The target was a carboxypeptidase-like regulatory domain-containing protein from Bacteroidota, possibly just one domain of it: MKKRIATLILLATVYSVSLLAGNETKNSGPESAASSTLSMVVKDKLTGEPLAGVLITIGEIGAKAYTNLDGTCQMYNIPAGKYNISTSYVSYTEKILKEIKVSAGEPASIEIDLTPAR

The starting binder was a 118-residue nanobody: QVQLVESGGGLVQAGGSLRLSCAASGSIGIMYIFGWYRQAPGKQRDFLAVIKLDGTTNYADSVKGRFTISRDNAKNTAYLQMNSLKVEDTAVYYCAARPRGPSSRAYWGQGTQVTVSS

Computed backbone of the complex, before any changes:
């Protein structure tokens, strides 16, 4: 989630400070510095077609989400660490991405290619 | 110009049913995939179901067994049959659809309100 928070309180300090206009002095919001956003794109390995409705699970933290019609999926507030990411989709072979590193404050992007089941 | 028009929303008592429709129009071919999503106030948009051109479906666990997605390819239209509705199903319901192709992007409707009263 990319949200800029601007407050009118900042205008009251412009006259007495080194002109740090538009900035709020605390970095508060729903996101924390000890976590990150994990962004994924899931596609058919042979055709490149984005795959919608794929279930993505990170069992270590109980997180799950489904891909959008563009094949994209975002999971917010993922604590820093290493994770195994499981995919599940009808008519496709299950895939597990192992030891995916998530670093605090650094959004991660992963492309996942799935193979149709025989 | 591609347009997705949802219809069929409204007020319904808990335990009731509604059928939503989403018609795709404009100078386009048949949509490869349709999806239904919903968003309750203050919450993230949730995946509900998708249906591909060949009739393959996938559902979020939260609605499996109660909701059925279907499509009429001659009308380039998707439907969501919602049975056994609960108060927590109250949300704005969105249709999305995407043509075939790795570079295609999803189109989104404006949404239709579904309100389930106890």
């Amino acid at each position: 989630m990319k949200k800029r928070i601007a407050t009118l309180i900042l205008l009251a300090t412009v006259y007495s400070v080194s002109l740090l206009a538009g900035n709020e002095t605390k970095n508060s919001g729903p996101e924390s510095a000890a976590s990150s956003t994990l962004s994924m794109v899931v596609k058919d390995k042979l055709t490149g077609e984005p795959l919608a409705g794929v279930l993505i699970t990170i069992g270590e933290i109980g997180a799950k989400a489904y891909t959008n019609l563009d094949g994209t999926c975002q999971m917010y507030n993922i604590p820093a660490g290493k994770y195994n990411i499981s995919t599940s989709y009808v008519s496709y072979t299950e895939k597990i991405l192992k030891e995916i590193k998530v670093s605090a404050g650094e959004p991660a992007s992963i492309e996942i290619d799935l193979t149709p089941a025989r | 110009q591609v347009q997705l028009v949802e219809s069929g929303g409204g007020l319904v008592q808990a335990g009731g049913s509604l059928r939503l429709s989403c018609a795709a129009s404009g100078s386009i071919g048949i949509m490869y995939i349709f999806g239904w999503y919903r968003q309750a106030p203050g919450k993230q948009r949730d995946f509900l179901a998708v249906i591909k051109l060949d009739g393959t479906t996938n559902y979020a666990d939260s609605v499996k067994g109660r909701f059925t997605i279907s499509r009429d390819n001659a009308k380039n239209t998707a439907y969501l049959q919602m049975n056994s509705l609960k108060v927590e199903d109250t949300a704005v319901y969105y249709c999305a659809a995407r043509p075939r192709g790795p570079s295609s992007r999803a189109y989104w409707g404006q949404g239709t309100q579904v309100t389930v009263s106890s």

The site combined strands and loops of the target. In the starting complex, the binder's CDR1 and CDR3 met the target's G48–P50 loop and L69, with binder R98 forming a salt bridge to target E49. CDR2 lay against target A52, G53 and Y89, while the framework reached target K64, Y66 and L69.

All structures and effects described here are predictions from a structural model and have not been verified by experiment. Numbering is sequential along each chain and follows no antibody scheme. Substitutions were always in the binder, and "the parent" means the best design up to that point.

## Design 1: positions 98 and 102

As a result of R98H+P102Y, predicted affinity decreased. In the parent's CDR3, R98 paired with target E49, hydrogen-bonded to the backbone of P50 and L69, and rested on P50, while binder P102 lay against target G48. The variant could not be placed reliably. Histidine lacks arginine's reach and dependable charge, a plausible cause, though the tyrosine may have contributed.

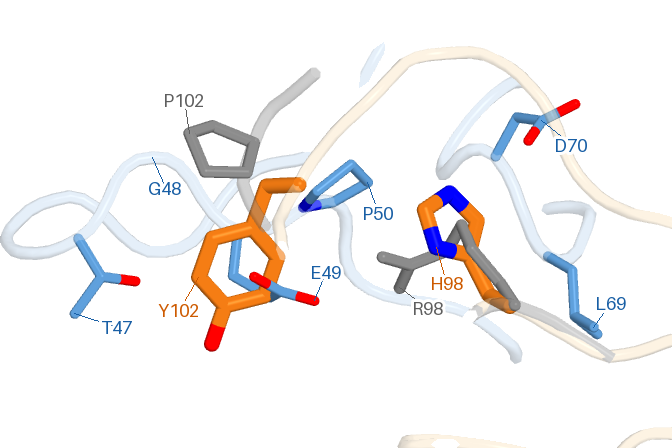
R98H+P102Y laid onto the parent's pose near target G48, E49, P50 and L69, with old side chains gray, new ones orange and target residues blue. In every panel, a dashed line is a polar contact in that particular model; only those that persist from model to model count as bonds in the text.

## Design 2: position 96

The A96K variant showed reduced predicted binding. Binder A96, at the base of CDR3, had sat against target L69, and the lysine left the binding pose uncertain. A long, charged side chain was probably a poor match for this close, nonpolar contact.

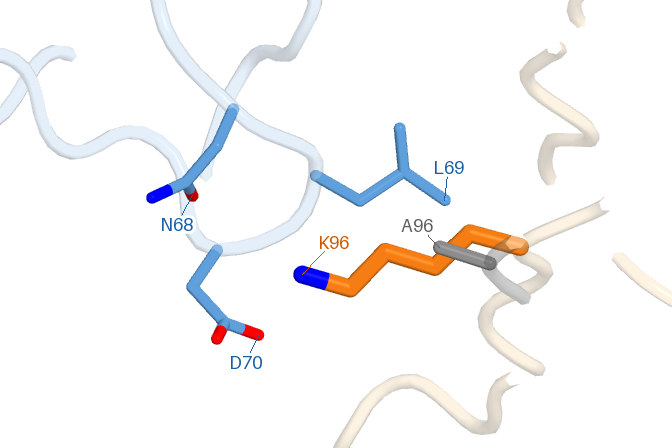
A96K beside target N68, L69 and D70.

## Design 3: positions 35 and 96

In mutant G35S+A96S, modelled binding was greatly diminished. The binder's G35, in CDR1, had grazed target L69, and its A96 had packed against the same leucine. No dependable pose emerged. Hydroxyl groups may have been unwelcome around that nonpolar side chain, but neither serine was tested alone.

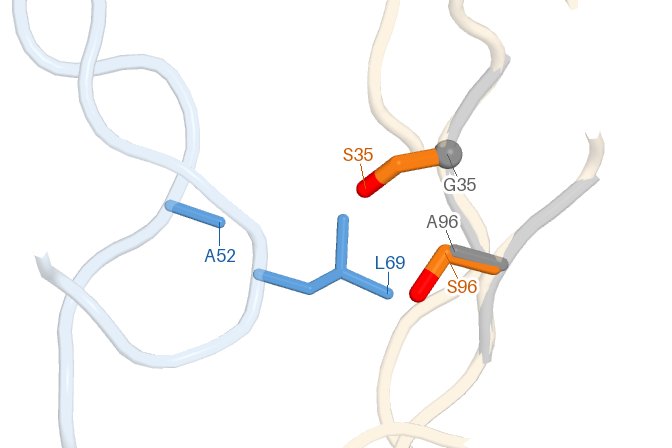
G35S+A96S laid onto the parent's pose, with target A52 and L69.

## Design 4: positions 33 and 101

I33V+G101Y was predicted to bind about as well as the parent, which was retained. Valine in CDR1 preserved the contact with target L69. The CDR3 tyrosine kept glycine's backbone hydrogen bond to target E49 and added packing along G48–P50. However, the pose shifted and binder A106 came away from target L69, perhaps cancelling the gain.

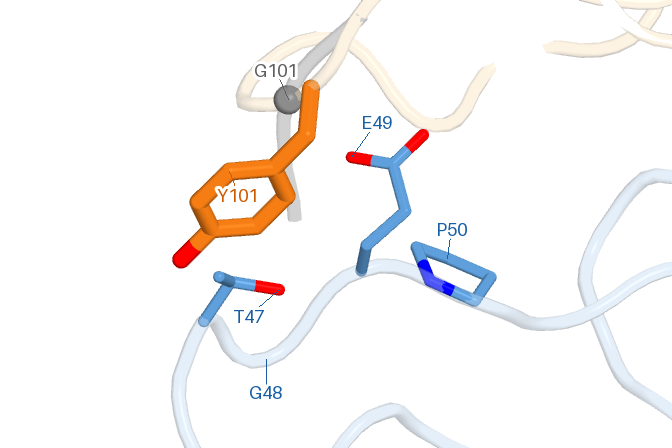
G101Y beside target T47, G48, E49 and P50.

## Design 5: positions 35 and 101

When the binder underwent G35M+G101S, its complex was expected to form far less readily. G35 had sat at the edge of target L69, and binder G101 had bonded through its backbone to target E49. The model found no convincing arrangement. Methionine may have crowded the leucine, although the serine could also have disturbed CDR3.

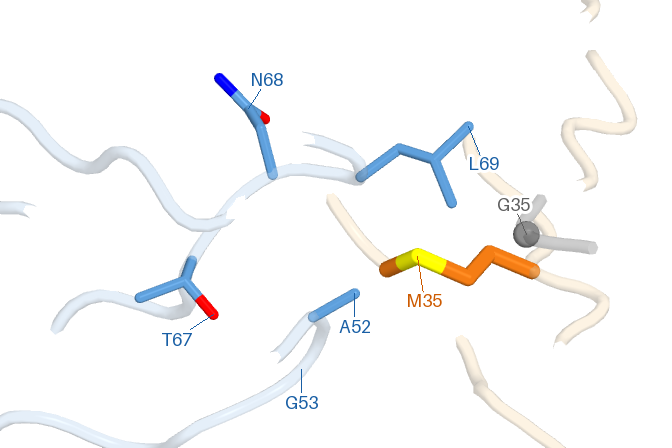
G35M among target A52, G53, T67, N68 and L69.

## Design 6: positions 33 and 58

I33V+N58Q yielded a binder predicted to grip the target more firmly, and it became the parent. V33 packed on target L69 as isoleucine had. In CDR2, N58 had hydrogen-bonded to the backbone of target G53 and contacted Y89, whereas the longer Q58 simply rested on G53. These contacts did not explain the gain, and neither substitution could be credited alone.

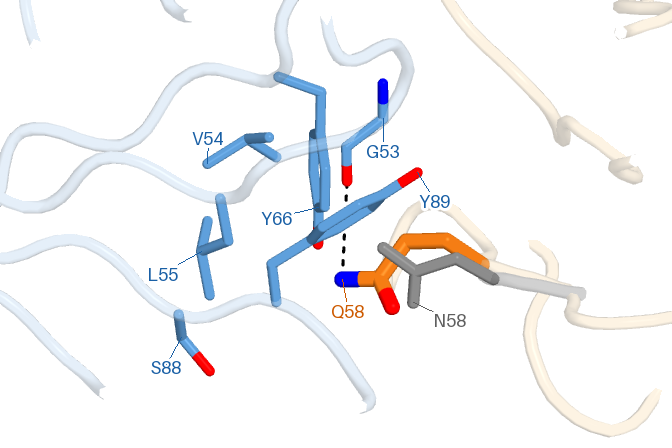
N58Q near target G53, L55, Y66, S88 and Y89.

## Design 7: positions 58 and 97

With Q58R+A97Y, predicted affinity fell sharply. Binder Q58 had lain against target G53, and A97 in CDR3 had only brushed target L69. The variant had no well-defined pose. Both replacements added bulk and arginine added charge, so either could have upset the fit.

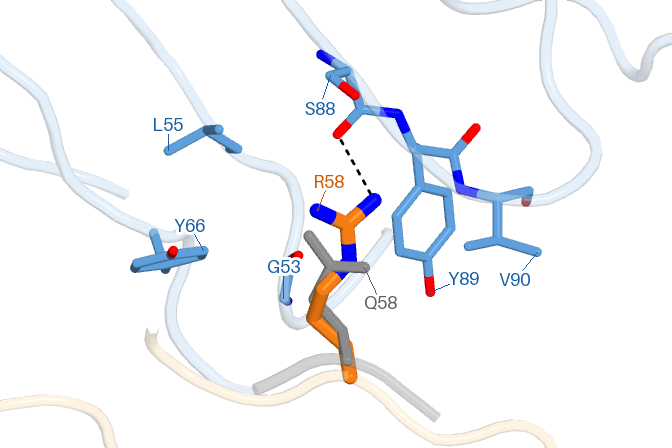
Q58R near target G53, Y66, S88, Y89 and V90.

## Design 8: position 56

The T56D variant showed greatly improved predicted binding and became the parent. Like threonine, the CDR2 aspartate packed on target V90, but it also hydrogen-bonded to S91. Binder Q58 gained a bond to the backbone of target S88, while binder A106 lost its backbone bond to target D70. A short carboxylate is a good acceptor for a serine hydroxyl, and it probably helped seat CDR2 against this loop.

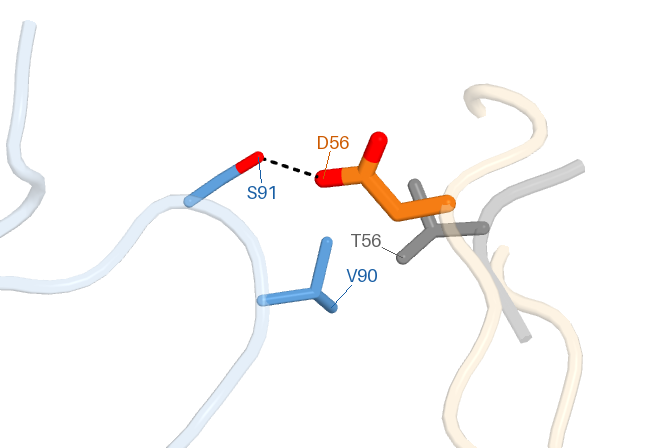
T56D beside target V90 and S91.

## Design 9: positions 35 and 98

Mutant G35Q+R98G bound far more weakly in the model, which could not settle on a pose. Glycine removed the side chain that had paired with target E49 and lain across P50 and L69. Glutamine added polar bulk where binder G35 had just reached target L69. Either could have accounted for the drop.

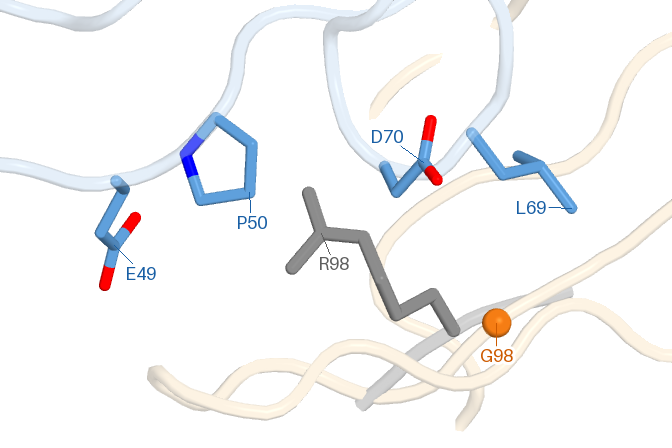
R98G with target E49, P50, L69 and D70.

## Design 10: positions 32 and 98

Y32H+R98M, set against the parent, was predicted to be much weaker. M98 still lay on target P50 and L69 and also met D70, but arginine's salt bridge and hydrogen bonds were gone. In CDR1, H32 only skimmed target E49, where tyrosine had packed. Binder V50 gained contact with target G53. Nonpolar contact apparently could not make up for the loosened hold on E49.

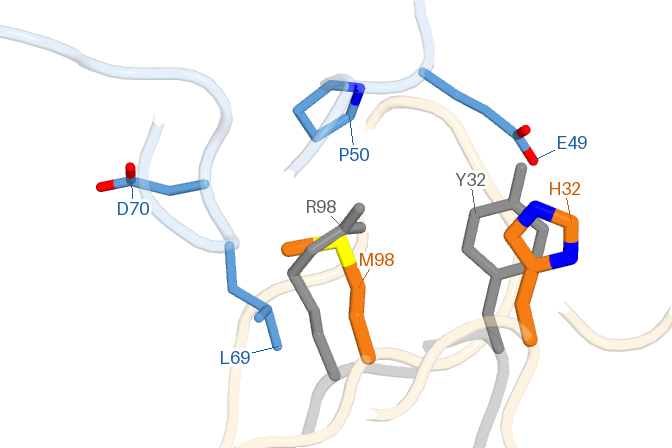
Y32H+R98M near target E49, P50, L69 and D70.

## Design 11: positions 33 and 102

After V33P+P102V, the complex was expected to form much less readily. P33 still met target L69. Binder P102 had by now only skirted target T47–P50, and valine retained just a faint contact with G48. Binder R98 lost its bond to the target P50 backbone, and binder G101 its bond to target E49. Adding one proline and removing another may have altered the loop shapes supporting those bonds.

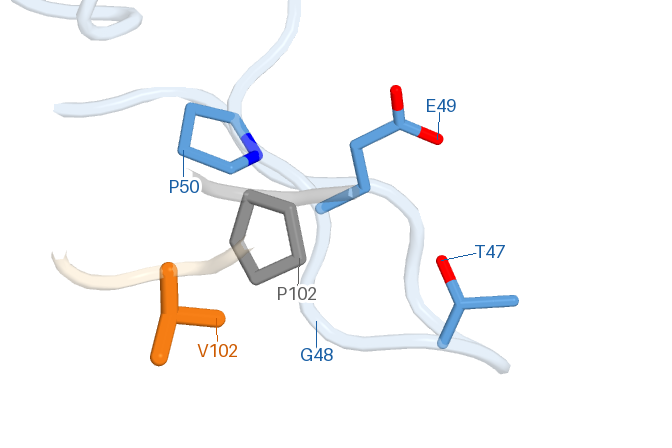
P102V along target T47, G48, E49 and P50.

## Design 12: positions 33 and 100

V33A+R100S gave a binder predicted to hold the target far less firmly, with no trustworthy pose. Alanine offered less surface to target L69 than valine had. R100 in CDR3 had made only glancing contact with target E49, though its charge may have attracted that glutamate from a distance.

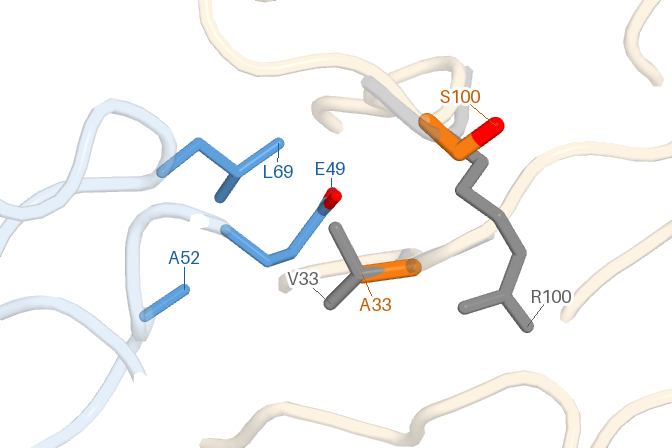
V33A+R100S laid onto the parent's pose, with target E49, A52 and L69.

## Design 13: positions 52 and 101

As a result of K52Q+G101S, computed affinity dropped steeply. K52 in CDR2 had lightly touched target Y89 and Y92, whereas glutamine packed against Y89 and hydrogen-bonded to it. Binder S101 kept the backbone bond to target E49, and binder V50 gained contact with target G53. The contacts looked richer and left the loss unexplained.

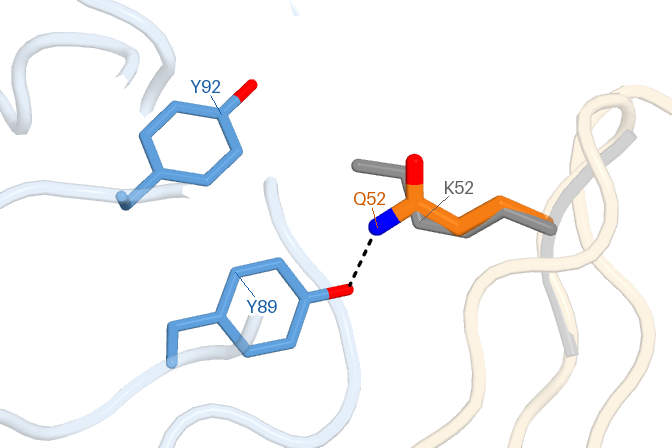
K52Q beside target Y89 and Y92.

## Design 14: positions 57 and 102

The T57S+P102S variant showed improved predicted binding and became the parent. Position 57 in CDR2 remained in marginal contact with target V90, and S102 skirted target G48–P50 much as proline had. The contacts offered no clear reason. Small polar residues may have suited these edge positions, but their separate effects were unknown.

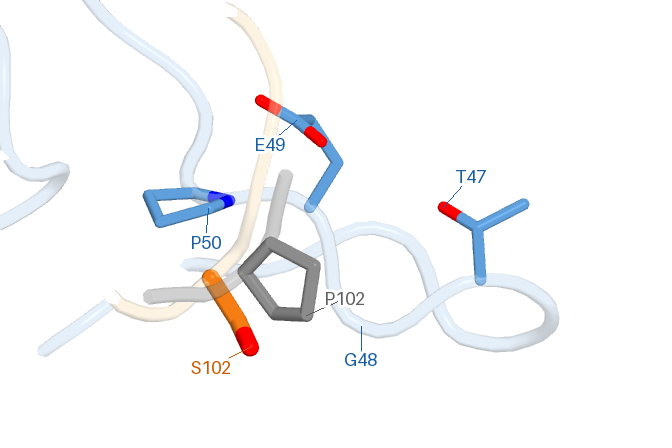
P102S along target T47, G48, E49 and P50.

## Design 15: positions 52 and 101

In mutant K52M+G101N, modelled binding was diminished. Binder K52 packed on target Y89 in this parent, but methionine hardly reached it. N101 lost glycine's backbone bond to target E49 and kept only slight contact. The interface thus loosened at both CDR2 and CDR3, and either may have mattered.

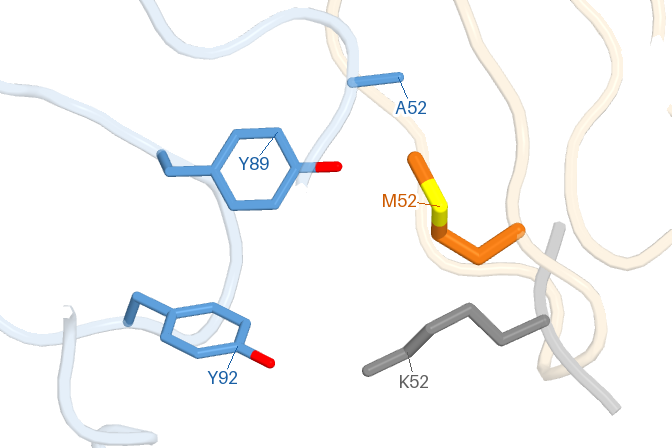
K52M near target A52, Y89 and Y92.

## Design 16: positions 56 and 96

D56R+A96I was predicted to be far weaker than the parent. R56 still packed on target V90 and bonded to S91, and I96 still met target L69. Elsewhere, the binder's V33, V50 and K52 lost their packing on the target's L69, A52 and Y89, respectively. Framework Y37 gained contacts with target T67 and N68, and framework Y59 with target Y66. The larger side chains may have pushed CDR1 and CDR2 out of their close fit.

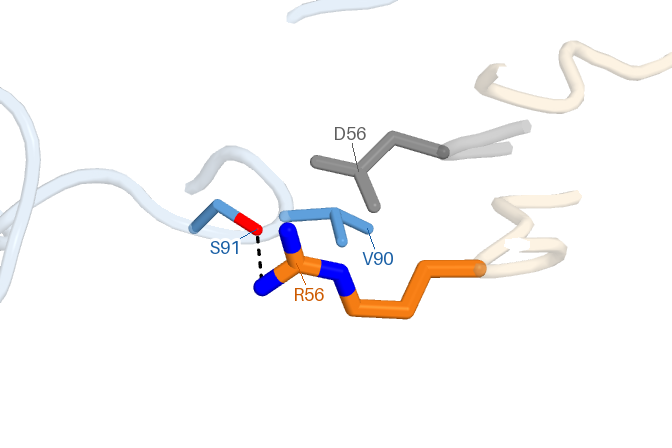
D56R beside target V90 and S91.

## Design 17: positions 98 and 102

When the binder underwent R98N+S102G, its complex was expected to form far less readily. N98 kept packing and a backbone-directed hydrogen bond at target L69, but lost arginine's contacts with E49 and P50. G102 made no lasting contact where serine had skirted the target. The pose shifted, and binder Y32 and G101 both let go of target E49. Asparagine was probably too short to bridge the two target loops.

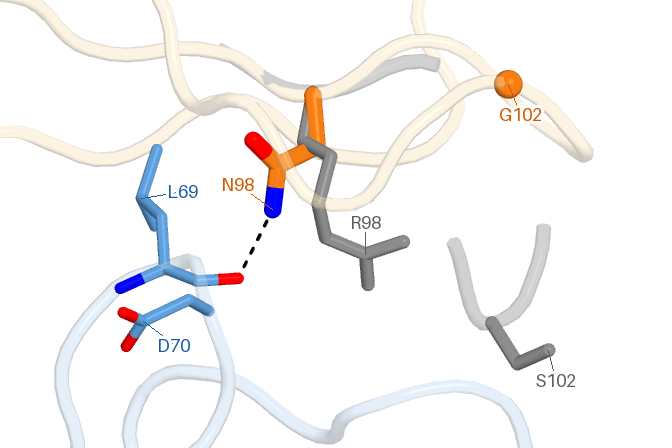
R98N+S102G near target L69 and D70, with the parent laid onto the new pose.

## The best design and the target's preferences

Design 14 was the best overall, carrying I33V+T56D+T57S+N58Q+P102S. It had a confidently modelled interface and was predicted to bind far better than the starting nanobody.

Its sequence was: QVQLVESGGGLVQAGGSLRLSCAASGSIGIMYVFGWYRQAPGKQRDFLAVIKLDGDSQYADSVKGRFTISRDNAKNTAYLQMNSLKVEDTAVYYCAARPRGSSSRAYWGQGTQVTVSS

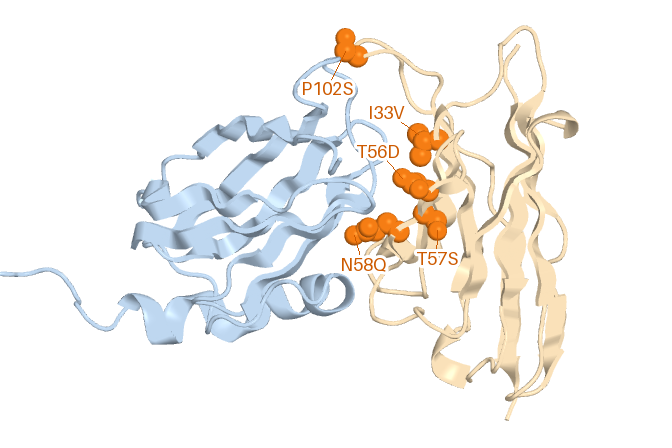
The whole final complex, with the target pale blue, the binder pale orange and side chains that differ from the start as orange spheres.

The predictions favored a close, largely nonpolar fit around target L69, supplied by binder V33, Y37, A96 and A106. Lysine at 96 lowered predicted binding on its own. Other replacements of A96, any side chain at 35, and alanine or proline at 33 appeared only in weaker paired designs.

At target E49 and P50, the predictions favored arginine at binder 98, which supplied charge, reach and hydrogen bonds, supported by Y32 and the backbone of G101. Every design that replaced R98 fared worse, though each also carried another substitution. Position 101 accepted tyrosine in one pairing, without net gain.

Along target S88–S91, the best-supported choice was aspartate at binder 56, the only substitution that improved predicted binding by itself. Beside it, the final Q58 bonded to the backbone of target S88 and V90, and K52 packed on target Y89. Designs with arginine at 56 or 58, or without K52, were all predicted to be weaker, again in pairs. Serines at binder 57 and 102 were favored together.

The binder's F47, A60 and D61 held the target's Y66 and K64 through packing, a backbone bond and a salt bridge, and binder V50 covered target A52 and G53. None was varied, so their preferences remained untested. Overall, the predictions favored keeping R98 and D56 while avoiding added bulk or charge in the snug contact around target L69.